Sequence substitutions in a minibinder against a putative pre-16S rRNA nuclease

The target was a putative pre-16S rRNA nuclease from the Bacteroidota/Chlorobiota group.

Target sequence: MVSKYLGIDYGLKRVGIAVSDEGKTISFSRTTFENDSNLFDKILNICREDLISKIIIGLPVKLNSEDTHITQSVKTFSAELKDFLNKQNIFPDFFFIDERYTSSLAQSYITESVKSKKKRKNKSLTDSISAQIILQDFLDREKNLTN

Starting binder sequence: MSEETREAIREFERKLRKLKEYFEEWVKKLVRYAEEAGEEGLDQYVIAYLIGKHKMKRRRREIEEQFRERLREIRRRQ

Structure prediction before any mutation:
Amino acid sequence: MVSKYLGIDYGLKRVGIAVSDEGKTISFSRTTFENDSNLFDKILNICREDLISKIIIGLPVKLNSEDTHITQSVKTFSAELKDFLNKQNIFPDFFFIDERYTSSLAQSYITESVKSKKKRKNKSLTDSISAQIILQDFLDREKNLTN
Amino acid sequence: MSEETREAIREFERKLRKLKEYFEEWVKKLVRYAEEAGEEGLDQYVIAYLIGKHKMKRRRREIEEQFRERLREIRRRQ
């Protein structure tokens, strides 16, 4: 089986999840998890099911040279997740993508493509599409599209 | 027309052709996935397309701006 990449939009309450195709060309939104004590086990299950070889995590834009609270939370999350997966004998490479405005872009795509007002207001959908945007950025860069 | 100008035009055309070919293959792959999936989850394929289309438009504008900048440089030296 061919490996895939995992995209993560980390939030304090919810964590958006996207997964690539096997060709590592197109990202797809997958789900949104609650940020609770089961989060790492849920991510582990995806890593096993989809043979995840790279994890790409969105890193919020810094306003100055100092870290914000959310930036530090993302870095801490990444380090703890890596340690957890390594203890389960899973060794994906970790990358950060600097993602400004991902949430507003996700909402604009939802407004353009989703007919249901109920679905448009779903924060879980926005979070998973934000992860999709993050992962697609990485896929495009890896194919040298931005060059 | 100077050789520098000809080179700039050829590079611009090459970059646009490469971008067009990449996006065409990207869309073909996306359509194949949508066909295999059937009607369920069509929203995700539309959203993926909109993301890809937006990124392609942005990259095209960057290539055009690089070309305009290159031409300004050439004219400044003449």
């Amino acid at each position: 089986m061919v490996s895939k990449y995992l995209g993560i939009d980390y939030g304090l309450k919810r964590v958006g999840i996207a997964v690539s195709d096997e060709g590592k060309t197109i990202s797809f939104s997958r789900t949104t998890f609650e940020n609770d004590s089961n989060l790492f086990d849920k991510i582990l299950n995806i890593c096993r099911e989809d043979l995840i070889s790279k994890i790409i995590i969105g890193l919020p834009v810094k306003l100055n040279s100092e870290d914000t609270h959310i930036t530090q939370s993302v870095k801490t999350f990444s380090a703890e997740l890596k340690d957890f997966l390594n203890k389960q004998n899973i060794f994906p490479d970790f990358f950060f993508i600097d993602e400004r405005y991902t949430s507003s872009l996700a909402q604009s795509y939802i407004t353009e493509s989703v007919k249901s007002k109920k679905k448009r207001k779903n924060k879980s959908l926005t979070d998973s599409i934000s992860a999709q945007i993050i992962l697609q950025d990485f896929l495009d860069r890896e194919k040298n599209l931005t060059n | 027309m100077s050789e520098e100008t000809r080179e700039a035009i050829r590079e611009f055309e090459r970059k646009l052709r490469k971008l067009k070919e990449y996006f065409e293959e990207w869309v073909k792959k996306l359509v194949r996935y949508a066909e295999e999936a059937g009607e369920e989850g069509l929203d995700q394929y539309v959203i993926a397309y909109l993301i890809g289309k937006h990124k392609m438009k942005r990259r095209r504008r960057e290539i055009e701006e690089q070309f305009r900048e290159r031409l300004r440089e050439i004219r400044r030296r003449q």

All structures and effects of substitutions described here were computed by modelling, not measured.

The first design made G38P in a binder loop, where Gly38 had no lasting contact with the target. Predicted affinity was essentially unchanged. Proline made no contact either, and the starting sequence remained the current lead.

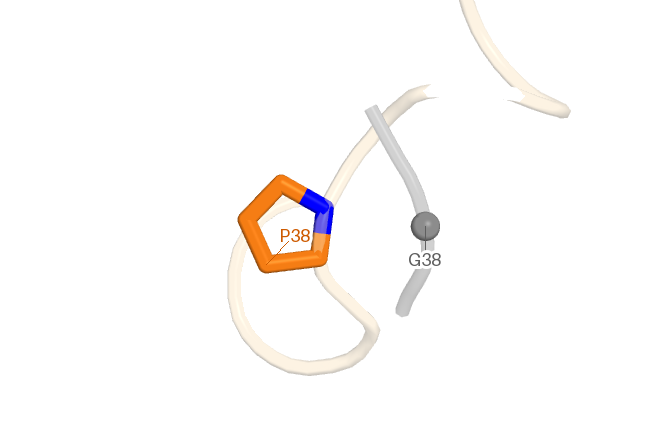
G38P, with no target residue near enough to draw; close-ups show old side chains in gray, new ones in orange and target residues in blue. In every panel, a dashed line is a polar contact in that particular model; the discussion ignores those that don't recur across predictions.

Y22H and L30I altered the binder's first helix. Tyr22 had hydrogen-bonded to target Asp140 and rested against Lys143 and Leu145, while Leu30 had touched target Ile26 and Phe28. The pair was predicted to impair binding. His22 lost hold of the target and Ile30 only grazed Ile26, suggesting that neither matched its predecessor's reach.

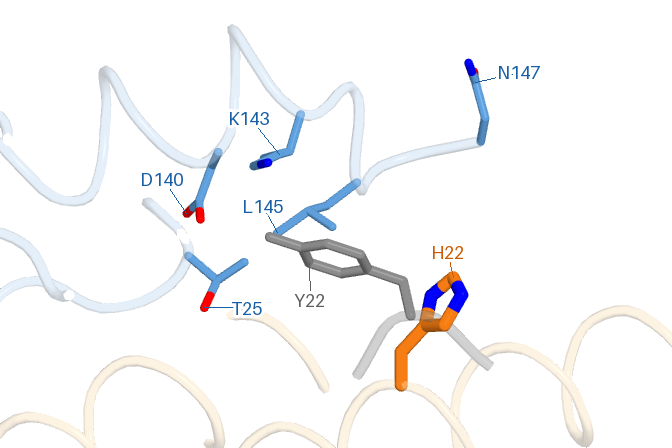
Y22H with target Thr25, Asp140, Lys143, Leu145 and Asn147.

K29Y and L30W replaced Lys29, which had formed a salt bridge with target Asp21 and touched Ile26, and its neighbor Leu30. Predicted affinity fell sharply. The model could not place this binder reliably, so lost charge pairing and crowding by the aromatic rings were only possible explanations.

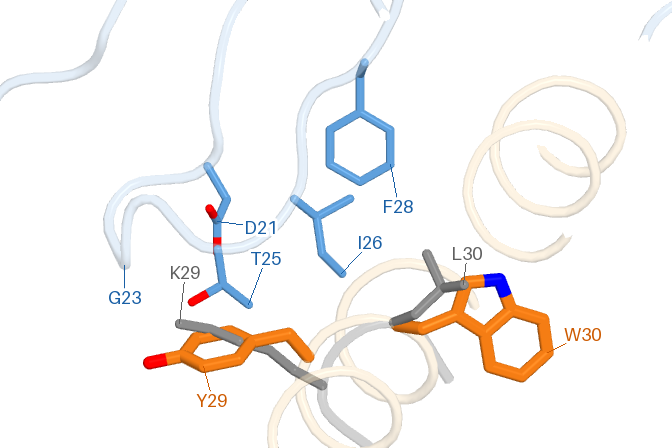
K29Y and L30W with target Asp21, Gly23, Thr25, Ile26 and Phe28.

The next design combined K18R in the first helix with G52Q in the second, where neither original residue had consistently touched the target. It scored above the starting sequence and became the current lead. Arg18 hydrogen-bonded to the backbone of target Lys143 and Asn144, while Gln52 lay against target Gln136 and hydrogen-bonded to Asp140. Both probably put idle positions to use, though their contributions were not separated.

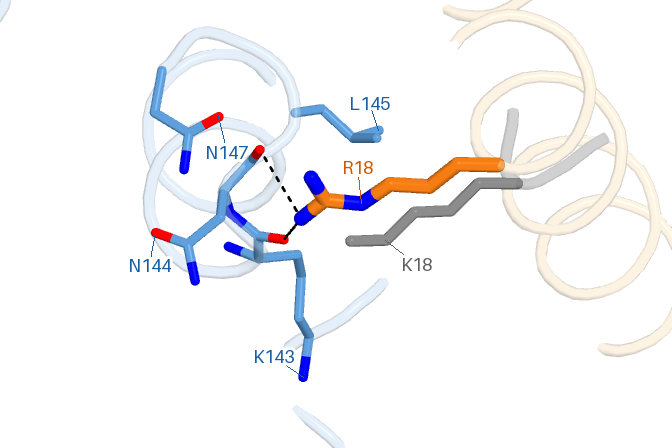
K18R with target Lys143, Asn144, Leu145 and Asn147.

D43L and Y45W changed the second helix, where Asp43 had brushed target Ser113, Val114 and Lys119, and Tyr45 had leaned on target Phe28. The calculation showed no clear preference, and the current lead stood. Leu43 settled against Ser113 and Val114, and Trp45 kept the Phe28 contact, so added hydrophobic surface here apparently bought little.

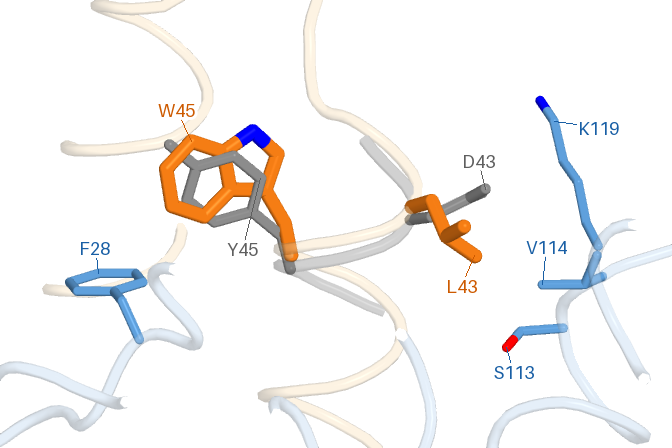
D43L and Y45W with target Phe28, Ser113, Val114 and Lys119.

Y22S and K29A shortened the binder residues that had bonded to target Asp140 and Asp21, respectively. Predicted affinity decreased. Ser22 only skimmed target Leu145 and Ala29 only skimmed Ile26, so the loss of polar bonds and packing together was the likely cost.

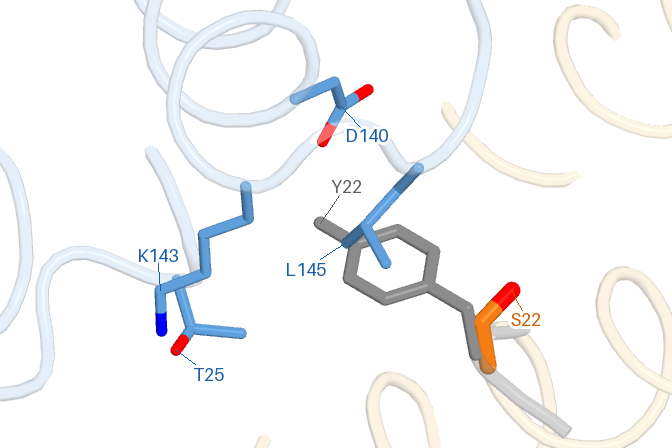
Y22S with target Thr25, Asp140, Lys143 and Leu145.

I47L exchanged a second-helix isoleucine, nestled against target Ile129, for its isomer. The calculation disfavored it. Leu47 still met Ile129, but binder Ile51 lost contact with target Gln132. Side-chain shape seemed to matter beyond hydrophobicity, perhaps by setting how the helix sat.

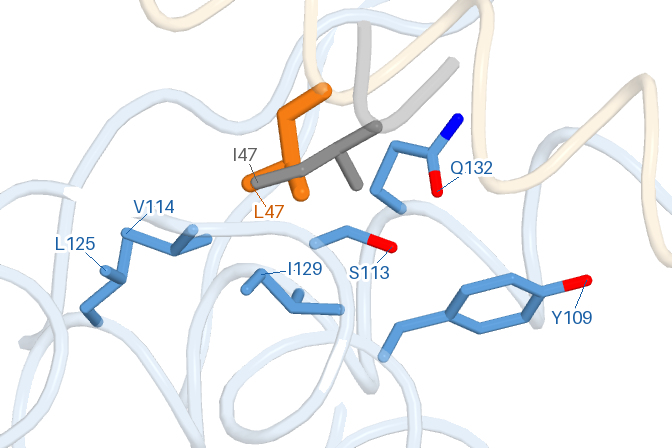
I47L with target Tyr109, Ser113, Val114, Leu125, Ile129 and Gln132.

E13L replaced a first-helix glutamate that lay clear of the target. The design scored level with the current lead and was not kept. Leu13 also stayed outside the interface, with nothing on the target to bury itself against.

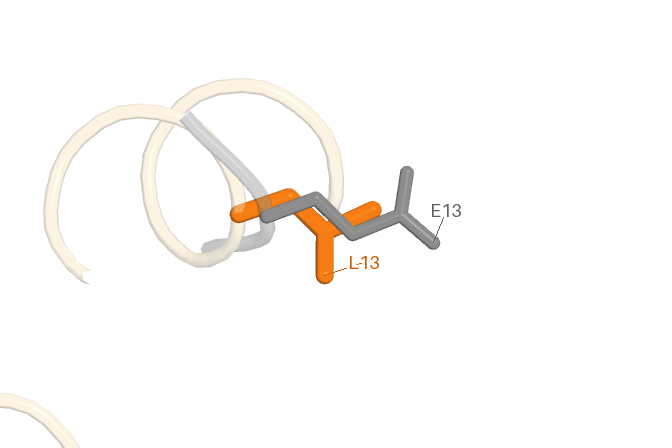
E13L, with no target residue near enough to draw.

I47V and I51V trimmed Ile47, which had touched target Ile129, and Ile51, which had touched target Tyr109, Gln132 and Ile133. Predicted affinity was lower. Val47 retained its partner, but Val51 no longer reached Gln132. The smaller side chains probably filled this largely hydrophobic patch less well.

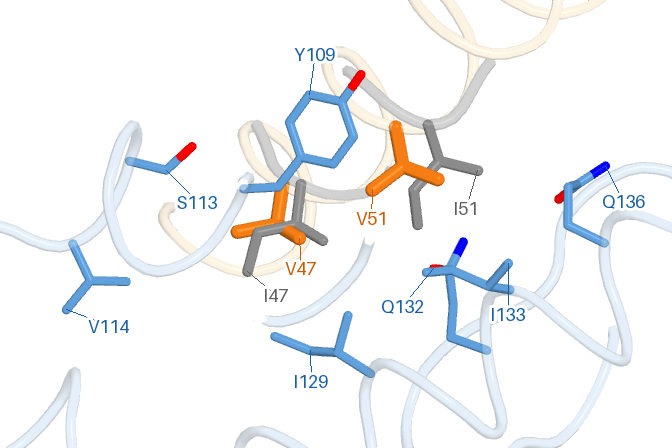
I47V and I51V with target Tyr109, Ser113, Val114, Ile129, Gln132, Ile133 and Gln136.

I51D and K55H changed the same Ile51 along with Lys55, which had formed salt bridges with target Asp137 and Asp140. The design scored far below the current lead, and no dependable binding arrangement emerged. Burying a carboxylate against target Tyr109 and Ile133 would be costly, making Asp51 a plausible cause, although it was not tested alone.

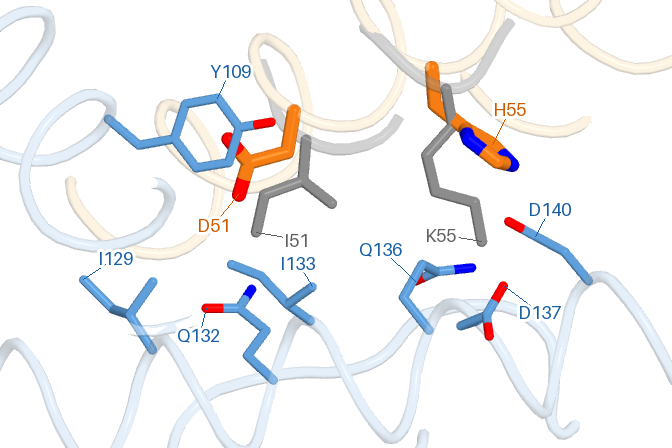
I51D and K55H, overlaid on the current lead's pose, with target Tyr109, Ile129, Gln132, Ile133, Gln136, Asp137 and Asp140.

Y22Q and W26M replaced aromatic residues of the first helix. Tyr22 had bonded to target Asp140, and Trp26 had hydrogen-bonded to the backbone of target Thr25 while touching Thr25, Ile26 and Gln136. The pair was predicted to impair binding severely. Gln22 made no lasting contact, and Met26 kept only the packing with Thr25 and Ile26. The rings had probably supplied both broad surfaces and well-placed hydrogen-bond donors.

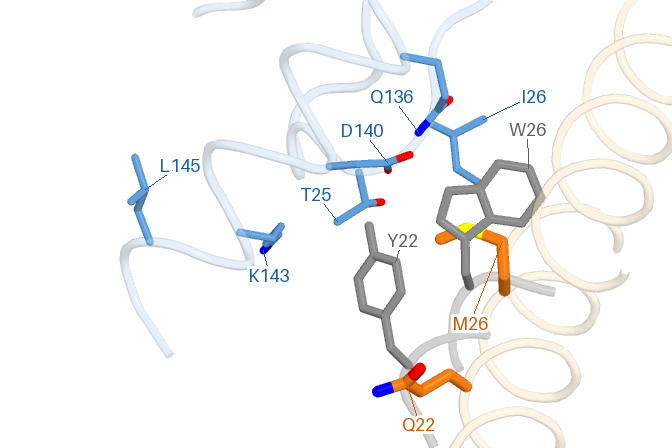
Y22Q and W26M with target Thr25, Ile26, Gln136, Asp140, Lys143 and Leu145.

Q52N removed a methylene from the binder glutamine that had touched target Gln136 and bonded to Asp140. Predicted affinity dropped steeply. Asn52 carried the same amide but hardly reached either partner, which pointed to side-chain length as important here.

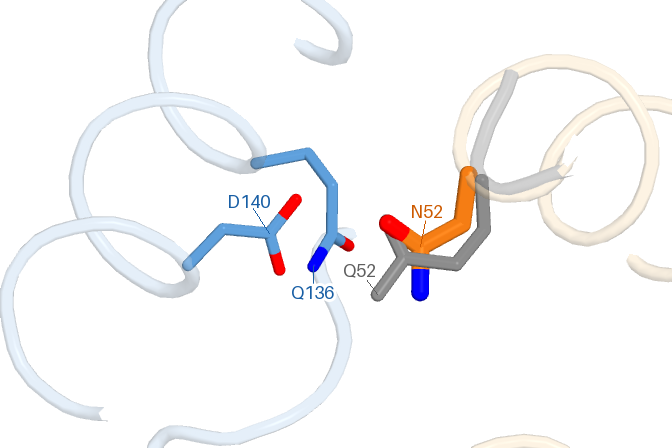
Q52N with target Gln136 and Asp140.

W26L and Q52K changed Trp26, which had spanned target Thr25, Ile26 and Gln136, and Gln52, beside Gln136 and Asp140. The calculation strongly disfavored this design. Lys52 formed a salt bridge with Asp140, but Leu26 touched only Ile26, and binder Tyr22 lost its bond to Asp140. Losing the indole may have outweighed the new charge pair, or lysine may itself have fitted poorly.

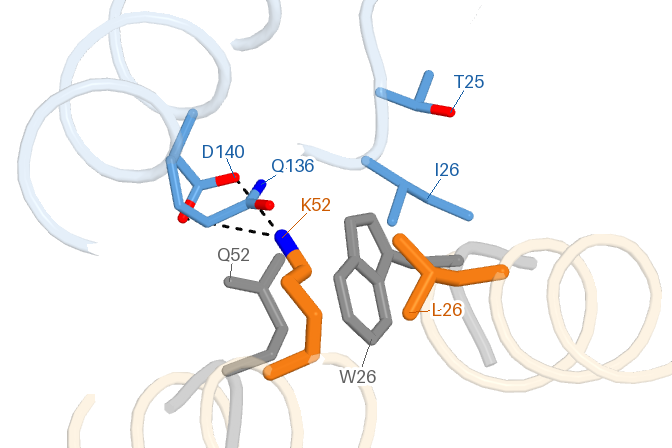
W26L and Q52K with target Thr25, Ile26, Gln136 and Asp140.

Q52H put a ring in place of the glutamine contacting target Gln136 and Asp140. This design scored below the current lead. His52 kept both partners and the hydrogen bond, so local contacts did not explain the result, though binder Arg18 lost its bond to the backbone of target Asn144.

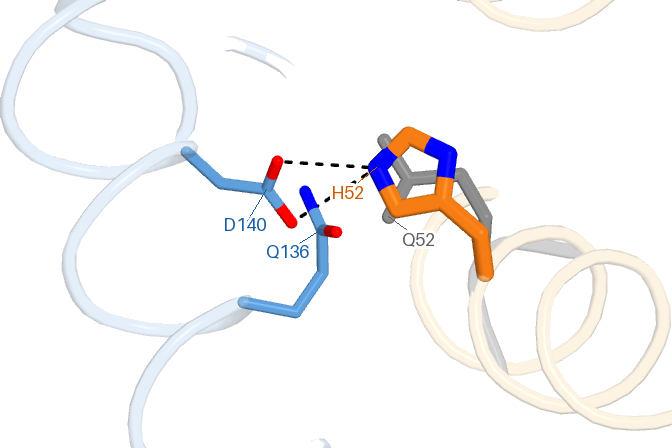
Q52H with target Gln136 and Asp140.

D43P replaced the binder aspartate that had lightly touched target Ser113, Val114 and Lys119. Predicted affinity held steady, as did the current lead. Pro43 made no lasting contact, suggesting that this position contributed little.

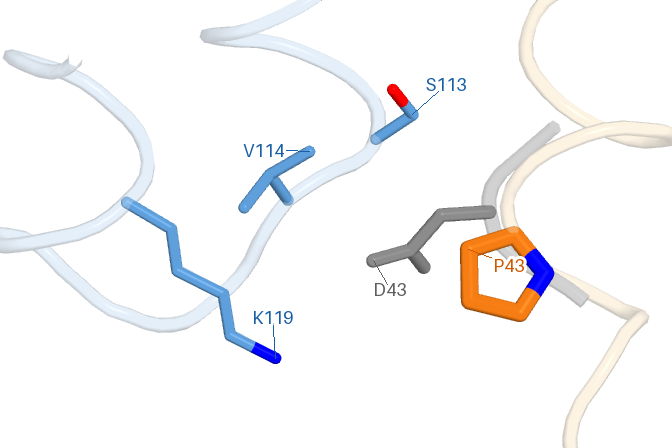
D43P with target Ser113, Val114 and Lys119.

D43N and Q52D altered that same peripheral aspartate and the glutamine bonded to target Asp140. Predicted affinity was much lower. Asn43 only brushed target Ser113, while Asp52 put a negative charge beside Asp140. Given the earlier tolerance at position 43, repulsion and short reach at position 52 were the likelier causes.

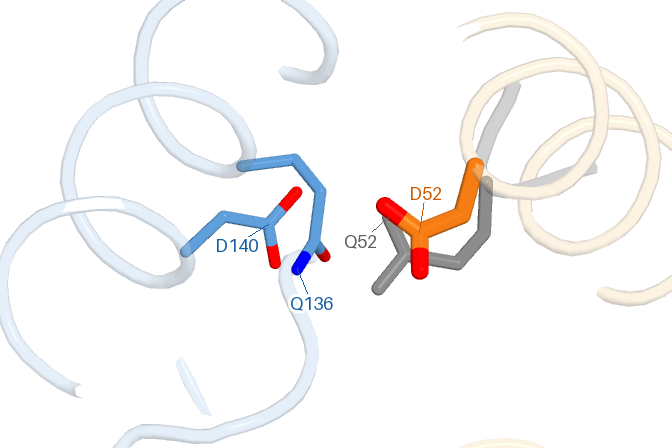
Q52D with target Gln136 and Asp140.

E39P changed a binder loop residue away from the target, and K55G removed the lysine paired with target Asp137 and Asp140. Together they were predicted to improve binding, and the design became the current lead. Neither new residue contacted the target, but binder Arg58 formed a salt bridge with Asp137, Ile51 regained target Gln136, and His54 hydrogen-bonded to target Tyr109. Removing the lysine may have let the helix settle differently, or proline may have stiffened the loop.

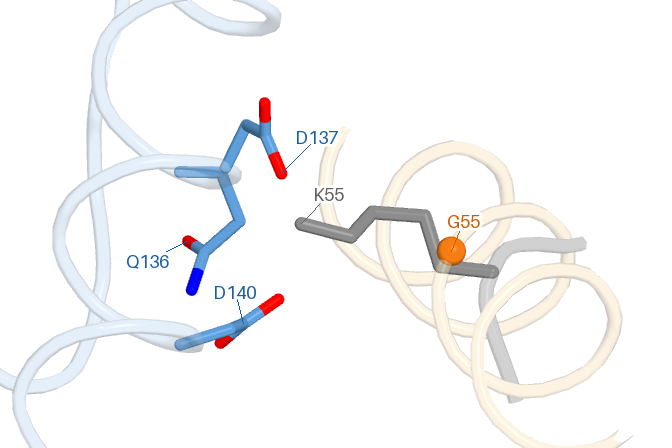
K55G with target Gln136, Asp137 and Asp140.

R59L replaced a second-helix arginine that by then bonded to the backbone and side chain of target Asp137 and touched Asp140, but also lay near the positively charged target Arg141. Predicted affinity increased, and the substitution was kept. Leu59 made only light contact with target Asp140, Arg141, Leu145 and Thr146, so relief of charge repulsion was a likelier explanation than new packing.

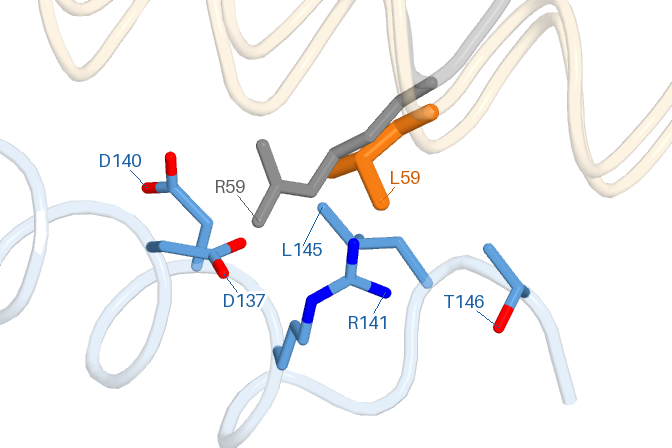
R59L with target Asp137, Asp140, Arg141, Leu145 and Thr146.

That design was the best overall. It carried K18R, E39P, G52Q, K55G and R59L, had a confidently modelled interface, and scored far above the starting binder.

Final binder sequence: MSEETREAIREFERKLRRLKEYFEEWVKKLVRYAEEAGPEGLDQYVIAYLIQKHGMKRLRREIEEQFRERLREIRRRQ

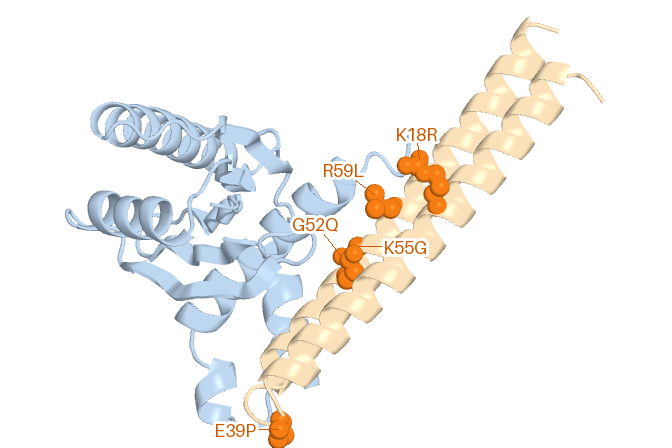
The final complex, with the target pale blue, the binder pale orange and side chains that differ from the start as orange spheres.

On the binder's first helix, the predictions favored large aromatics that also donate hydrogen bonds: Tyr22 toward target Asp140 and Trp26 toward the Thr25 backbone. Lys29 and Tyr33 engaged target Asp21, Leu30 covered Ile26, and Arg18 reached the Asn144 backbone. Every design that replaced Tyr22, Trp26, Lys29 or Leu30 was disfavored, though always with paired substitutions, and Tyr33 was never varied.

On the second helix, the predictions favored isoleucines at 47 and 51 against the target patch around Tyr109, Ile129 and Ile133. Position 52 did best with glutamine, a neutral side chain long enough to bond with target Gln136 and Asp140. Binder positions 13, 38, 43 and 45 tolerated the changes tried without predicted gain.

The calculations argued against shrinking the aromatics or isoleucines, placing an acid at binder position 51 or 52, and keeping a positive charge at 59 near target Arg141. A salt bridge alone did not justify keeping a residue, since both Lys55 and Arg59 formed them and were replaced in designs with higher predicted affinity.